Mutations in a minibinder against a putative AraC family transcriptional regulator

The target was a putative AraC family transcriptional regulator from Mycobacteriales, possibly a single domain of it.

Target sequence: MGISSFHKQFRAVTAMSPIQYQKRIRLQEARLQLFKRPHDIAAVSHSVGYSSASQFSREYRREFGVAPSADALRMRQEGQATA

Starting binder sequence: MSISFFKEKLETAKEIAKEYPDSKIAREFAKDAARLTLRVFLSEKKSEEEAEKIASSAKSVEEAIELYEKALR

The two are predicted to dock like this:
């Protein structure tokens, strides 16, 4: 395991509270739900416990580096390329 | 977090990977979700280093679920 990989794993483990881990799990599920509802980001956000779609989008972007709509677009483009 | 919470998240990941079998994105995202879920569950029982090592070894959603079930015993 390289130093960069160890630091990433160590930061994730030692820097987060149980509440932050639960939030990360919910964000991971939201990303999966985009396959089912790629055009209804608000519905996805509510399905994983957010009451504000704008807060969801900010936290999603912080977690994954892209907006939820950008991931939904990538999923659609993959399906078109492989269809 | 409860046992039912972890089980639900792992099942969601499994369902997506099965529903979109030709999607590399779906398979990768489902694996990532299952690894994190397993990782957090294991850290309730093991050191953080052990939990990370075990969760990182899962190469698929199915493998992550097998490791989760093994840890329930």
């Amino acid at each position: 395991m390289g130093i960069s990989s160890f630091h990433k794993q160590f930061r994730a483990v030692t820097a987060m509270s149980p509440i932050q881990y639960q939030k990360r799990i919910r964000l991971q599920e939201a990303r999966l739900q985009l396959f089912k509802r790629p055009h209804d980001i608000a519905a996805v956000s509510h399905s994983v416990g957010y009451s504000s779609a704008s807060q969801f989008s900010r936290e999603y972007r912080r977690e994954f580096g892209v907006a939820p709509s950008a991931d939904a677009l990538r999923m659609r483009q993959e399906g078109q390329a492989t269809a | 977090m409860s046992i039912s919470f972890f089980k639900e998240k792992l099942e969601t990941a499994k369902e997506i990977a099965k529903e979109y079998p030709d999607s590399k994105i779906a398979r990768e995202f489902a694996k990532d979700a299952a690894r994190l879920t397993l990782r957090v569950f294991l850290s309730e029982k093991k050191s953080e280093e052990e939990a990370e090592k075990i969760a990182s070894s899962a190469k698929s959603v199915e493998e992550a679920i097998e490791l989760y079930e093994k840890a329930l015993r």

All structures, and every verdict on whether binding rose, fell or held, were computed rather than measured.

1. With asparagine in place of the binder's Asp32, predicted binding was sharply down. The aspartate had formed a salt bridge with target Arg31, whereas the neutral amide only grazed target Gln28 and Arg31. The negative charge was probably what mattered, and the starting design remained the template.

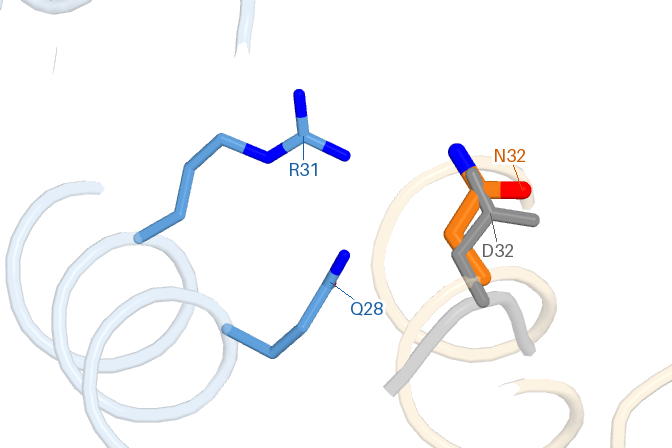
Asparagine (orange) in place of binder Asp32 (gray), with target Gln28 and Arg31 (blue). The close-ups each come from a single predicted structure, whose polar contacts are dashed; a bond that most other predictions lack is treated as absent in the text.

2. The next candidate had proline in place of Glu48, and the predicted outcome was a loss of affinity. The glutamate, in the binder's third helix, had made no lasting target contact. Proline touched target Val13, so the contacts did not explain the loss.

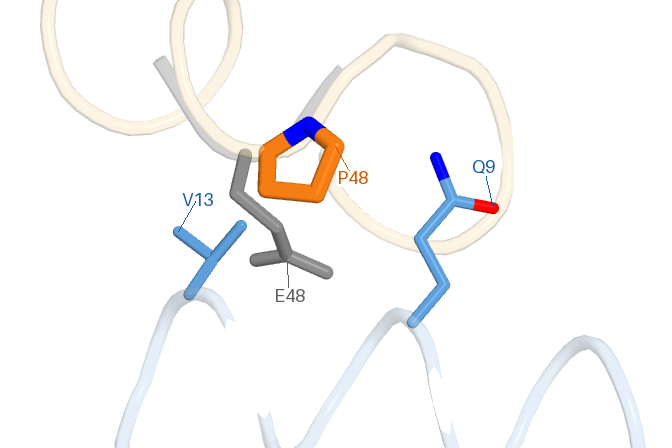
Proline in place of Glu48, with target Gln9 and Val13.

3. The expected effect on affinity of aspartate in place of Tyr20 was severely detrimental. This loop tyrosine had rested against target Phe35 and hydrogen-bonded to its backbone. The candidate could not be placed reliably on the target, perhaps because a short, charged side chain could do neither job.

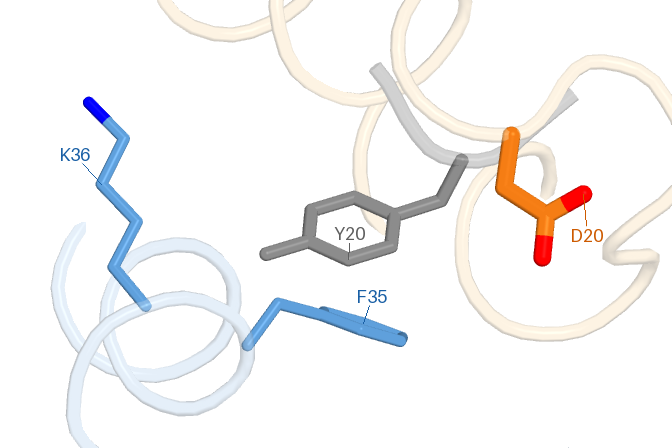
Aspartate in place of Tyr20, laid onto the earlier design's pose, with target Phe35 and Lys36.

4. The computed effect of glycine in place of Val40 on binding was positive. The valine, in the second helix, had lain against target Tyr21 and Ile25. Glycine only brushed Tyr21, but binder Ser43 now met that ring, suggesting that removing bulk let the helix settle differently. This candidate became the template.

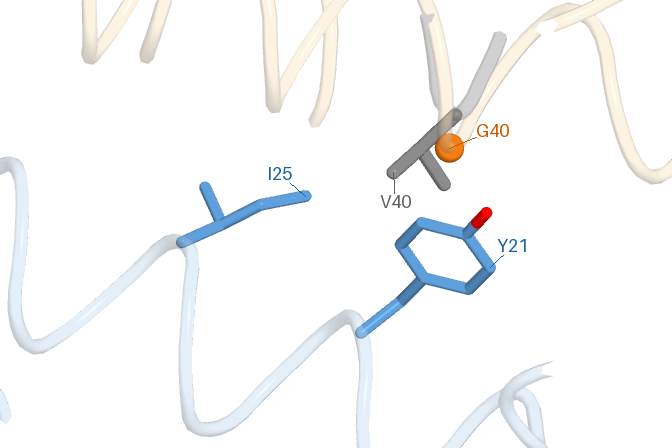
Glycine in place of Val40, with target Tyr21 and Ile25.

5. For the binder carrying glutamate in place of Phe5, modelled association was strongly disfavored relative to the template. The phenylalanine, in the first helix, had leaned on target Ile25, and the mutation left no dependable binding arrangement. A charge beside that nonpolar residue may have been costly.

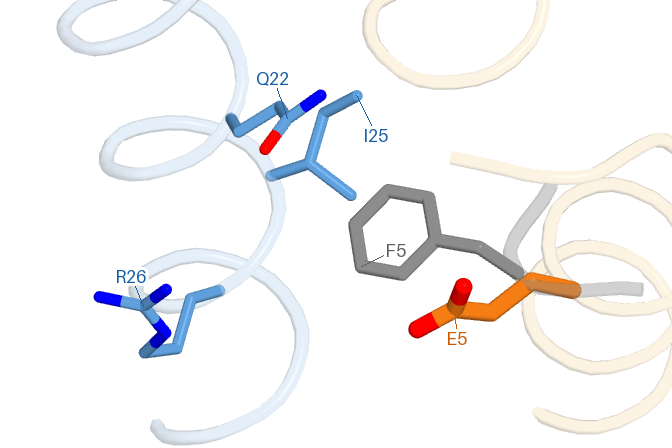
Glutamate in place of Phe5, with target Gln22, Ile25 and Arg26.

6. With phenylalanine in place of the binder's Ile16, predicted binding was up. Both side chains met target Leu32, Phe35 and Lys36, but the broad ring plausibly fitted them better. Binder Glu28 gained a salt bridge to target Arg74, while binder Tyr20 lost its hydrogen bond to the Phe35 backbone and came against target Lys36. This candidate, retaining Gly40, became the template.

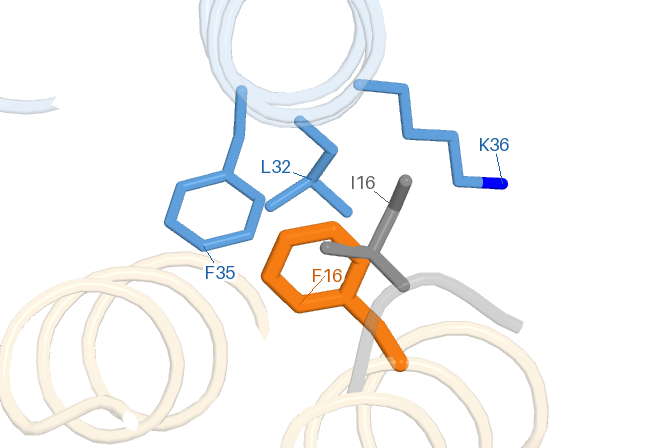
Phenylalanine in place of Ile16, with target Leu32, Phe35 and Lys36.

7. Alanine in place of Ser43 gave a predicted loss of affinity. In the current template the serine had no persistent target contact, whereas alanine touched target Tyr21. Far away, binder Glu28 lost its salt bridge and binder Ile25 its backbone hydrogen bond to target Glu78, which may have outweighed the new contact.

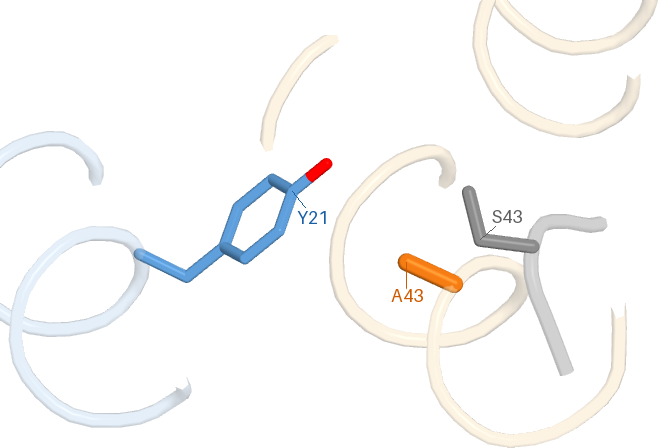
Alanine in place of Ser43, with target Tyr21.

8. The expected effect of leucine in place of Phe29 was highly detrimental to affinity. The ring, on the second helix, had lain against target Arg31, Phe35 and Met75. Leucine did not reach Met75, and the salt bridges of binder Glu28 and Asp32 disappeared. The ring seemed to help position those charged neighbors.

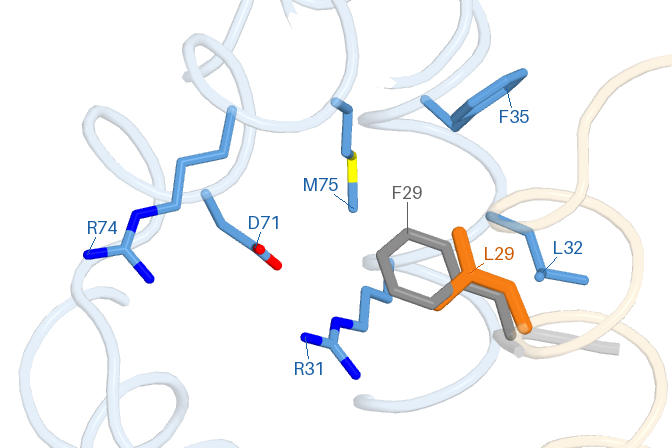
Leucine in place of Phe29, with target Arg31, Leu32, Phe35, Asp71, Arg74 and Met75.

9. The computed effect of glutamate in place of the binder's Ile25 on binding was roughly neutral. Isoleucine had contacted target Phe35, Arg74, Met75 and Glu78. Glutamate kept the Phe35 contact but brought like charge near Glu78, and the binder's hydrogen bonds to that residue were lost. New contacts with target Tyr21, Gln22 and Glu29 may have compensated. The template was kept.

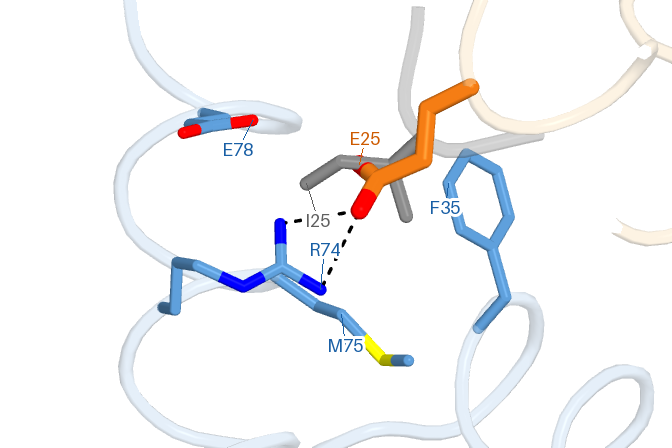
Glutamate in place of binder Ile25, with target Phe35, Arg74, Met75 and Glu78.

10. With leucine in place of Ala26, modelled association was less favorable than for the template. Alanine had touched target Phe35, and leucine reached target Leu32 as well. However, binder Phe16 lost contact with Phe35, suggesting that the larger side chain crowded it out.

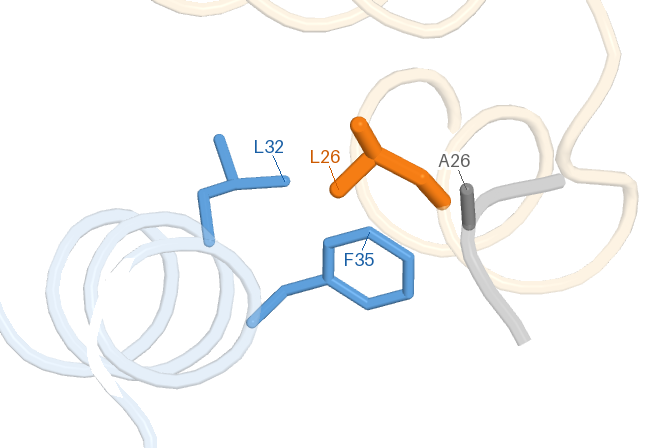
Leucine in place of Ala26, with target Leu32 and Phe35.

11. With glutamine in place of Leu36, predicted binding fell steeply. The leucine, in the second helix, had nestled against target Tyr21, Arg24 and Ile25. Glutamine exchanged Ile25 for target Gln28, and the backbone hydrogen bonds from binder positions 36 and 37 to Tyr21 vanished. A polar amide probably suited this patch poorly.

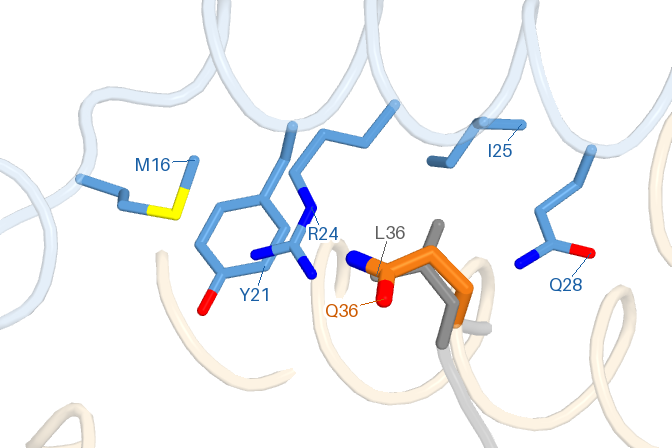
Glutamine in place of Leu36, with target Met16, Tyr21, Arg24, Ile25 and Gln28.

12. For tyrosine in place of Phe29, the predicted outcome was a loss of affinity. Contacts with target Arg31, Phe35 and Met75 all persisted and so offered no explanation. The added hydroxyl may have been awkward to bury, although tyrosine fared less badly than leucine.

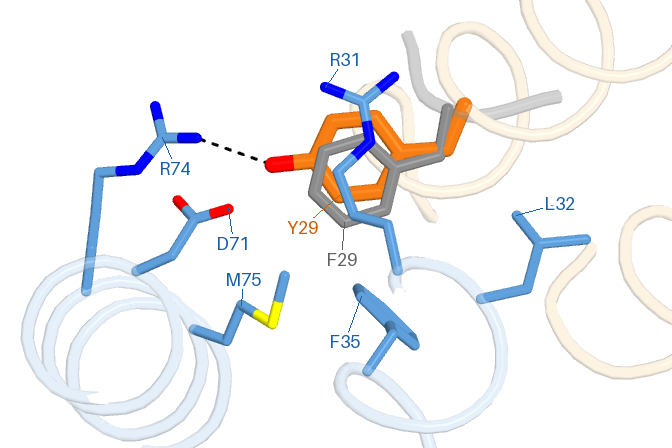
Tyrosine in place of Phe29, with target Arg31, Leu32, Phe35, Asp71, Arg74 and Met75.

13. The expected effect on affinity of tyrosine in place of Lys9 was strongly detrimental. The lysine, in the first helix, had formed a salt bridge with target Glu29. No trustworthy complex emerged with tyrosine, presumably because a bulky, neutral ring could not replace that pairing.

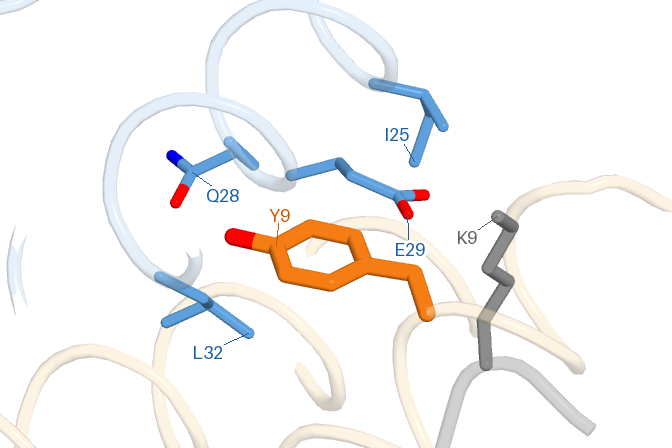
Tyrosine in place of Lys9, laid onto the earlier design's pose, with target Ile25, Gln28, Glu29 and Leu32.

14. The computed effect of tryptophan in place of Glu19 on binding was strongly negative. The glutamate had only skimmed target Lys36, and tryptophan found no stable partner. The binder's salt bridge to target Arg74 and backbone hydrogen bonds to target Tyr21 were lost, but the local contacts did not show why.

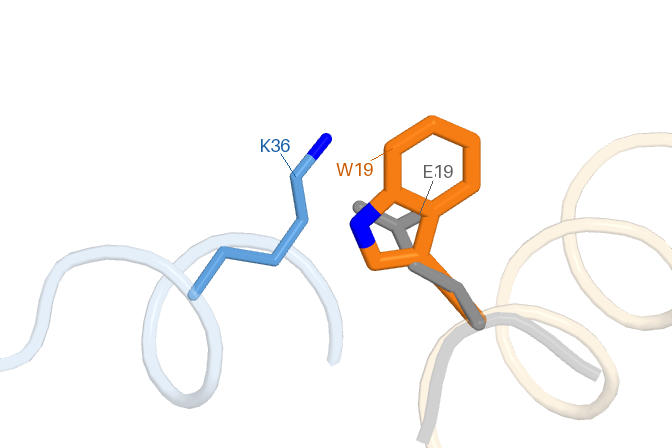
Tryptophan in place of Glu19, with target Lys36.

15. For the binder carrying methionine in place of Phe29, modelled association was far less favorable than for the template. Methionine kept the ring's partners and added target Leu32, yet binder Ser23 and Lys24 lost their hydrogen bonds to target Glu78. Together with leucine and tyrosine, this suggested a preference for a rigid, nonpolar ring.

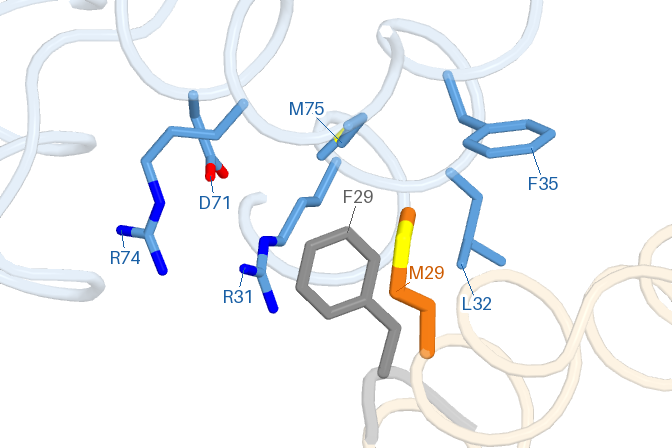
Methionine in place of Phe29, with target Arg31, Leu32, Phe35, Asp71, Arg74 and Met75.

16. With valine in place of Phe5, predicted binding was essentially flat, and the template was kept. The ring by now only grazed target Tyr21 and Ile25, and valine made no lasting contact. Glutamate's earlier penalty may therefore have reflected its charge more than the missing ring, though the templates differed.

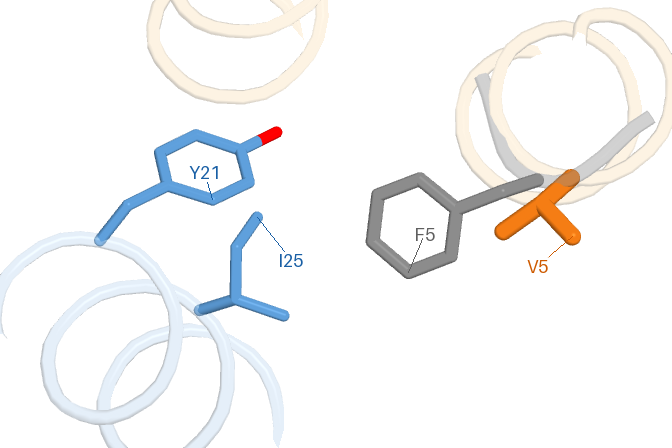
Valine in place of Phe5, with target Tyr21 and Ile25.

17. Leucine in place of Glu48 brought a predicted loss of affinity. Both residues touched target Ala15, leaving the loss unexplained by contacts. Since proline had also done worse, the glutamate's charge or polarity may have been useful.

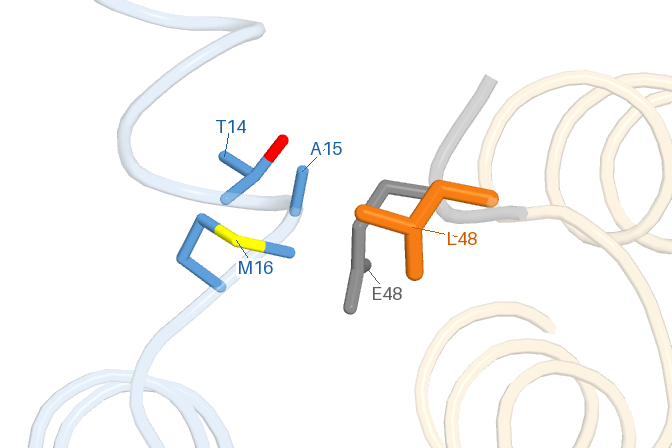
Leucine in place of Glu48, with target Thr14, Ala15 and Met16.

18. The expected effect on affinity of arginine in place of Phe16 was detrimental. Arginine retained contact with target Leu32, Phe35 and Lys36 and hydrogen-bonded to the Leu32 backbone. It also put positive charge beside Lys36, and binder Phe29 slipped off Phe35, which together probably outweighed the new bond.

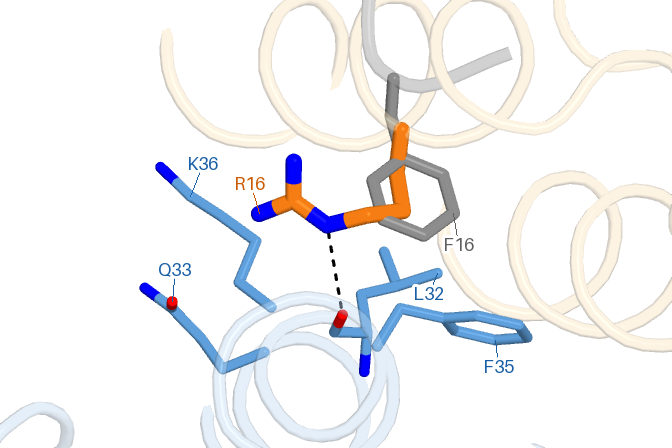
Arginine in place of Phe16, with target Leu32, Gln33, Phe35 and Lys36.

19. The computed effect of leucine in place of Phe16 on binding was strongly negative. Leucine met the same target residues, Leu32, Phe35 and Lys36, but binder Tyr20 lost contact with Lys36 and binder Leu36 its backbone hydrogen bond to target Tyr21. As with the original isoleucine, nonpolar character alone seemed no substitute for the ring.

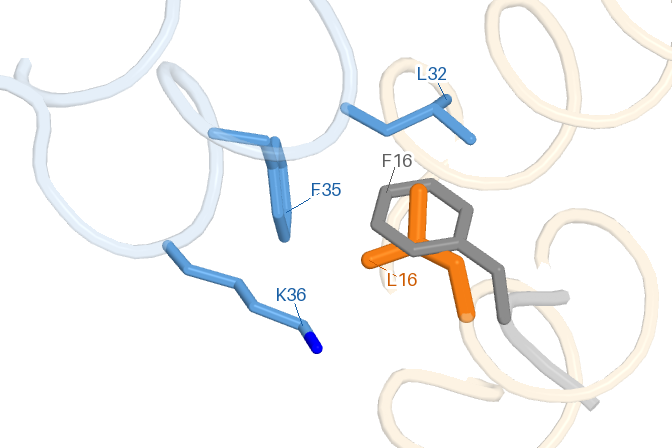
Leucine in place of Phe16, with target Leu32, Phe35 and Lys36.

The best design was candidate 6, with glycine in place of Val40 and phenylalanine in place of Ile16. Its interface was modelled with confidence, and it was predicted to bind far better than the starting design.

Final binder sequence: MSISFFKEKLETAKEFAKEYPDSKIAREFAKDAARLTLRGFLSEKKSEEEAEKIASSAKSVEEAIELYEKALR

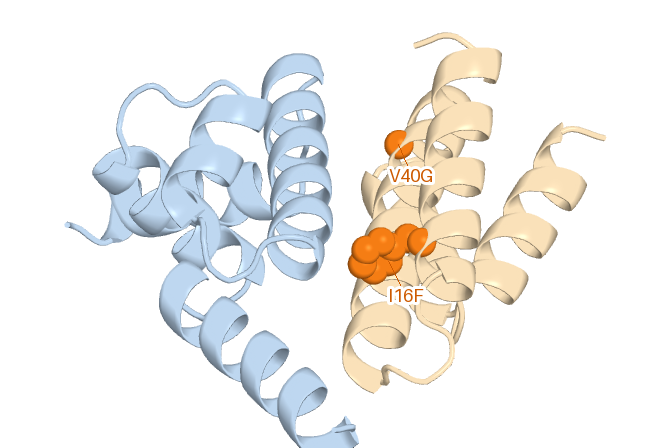
The whole final complex, with the target pale blue, the binder pale orange and the side chains that differ from the start as orange spheres.

The predictions favored a binder that surrounded target Phe35 with aromatic rings, namely Phe16, Tyr20 and Phe29, while keeping position 26 small. Around target Tyr21 and Ile25, they favored the binder's nonpolar Leu36, and glycine over valine at position 40. Complementary charges flanked these contacts, with binder Asp32 against target Arg31 and binder Lys9 against target Glu29. Binder Glu19, Ser43 and Glu48 were best retained, for less clear reasons, whereas position 5 tolerated valine and position 25 glutamate.

The predictions argued against removing either of those salt bridges, substituting aliphatic side chains or tyrosine for the phenylalanine at position 29, or exchanging the ring at 16 for an aliphatic or positive residue. They also disfavored negative charge at positions 5 and 20 and a polar amide at 36. Added contacts alone were a poor guide, since they often came at the expense of others.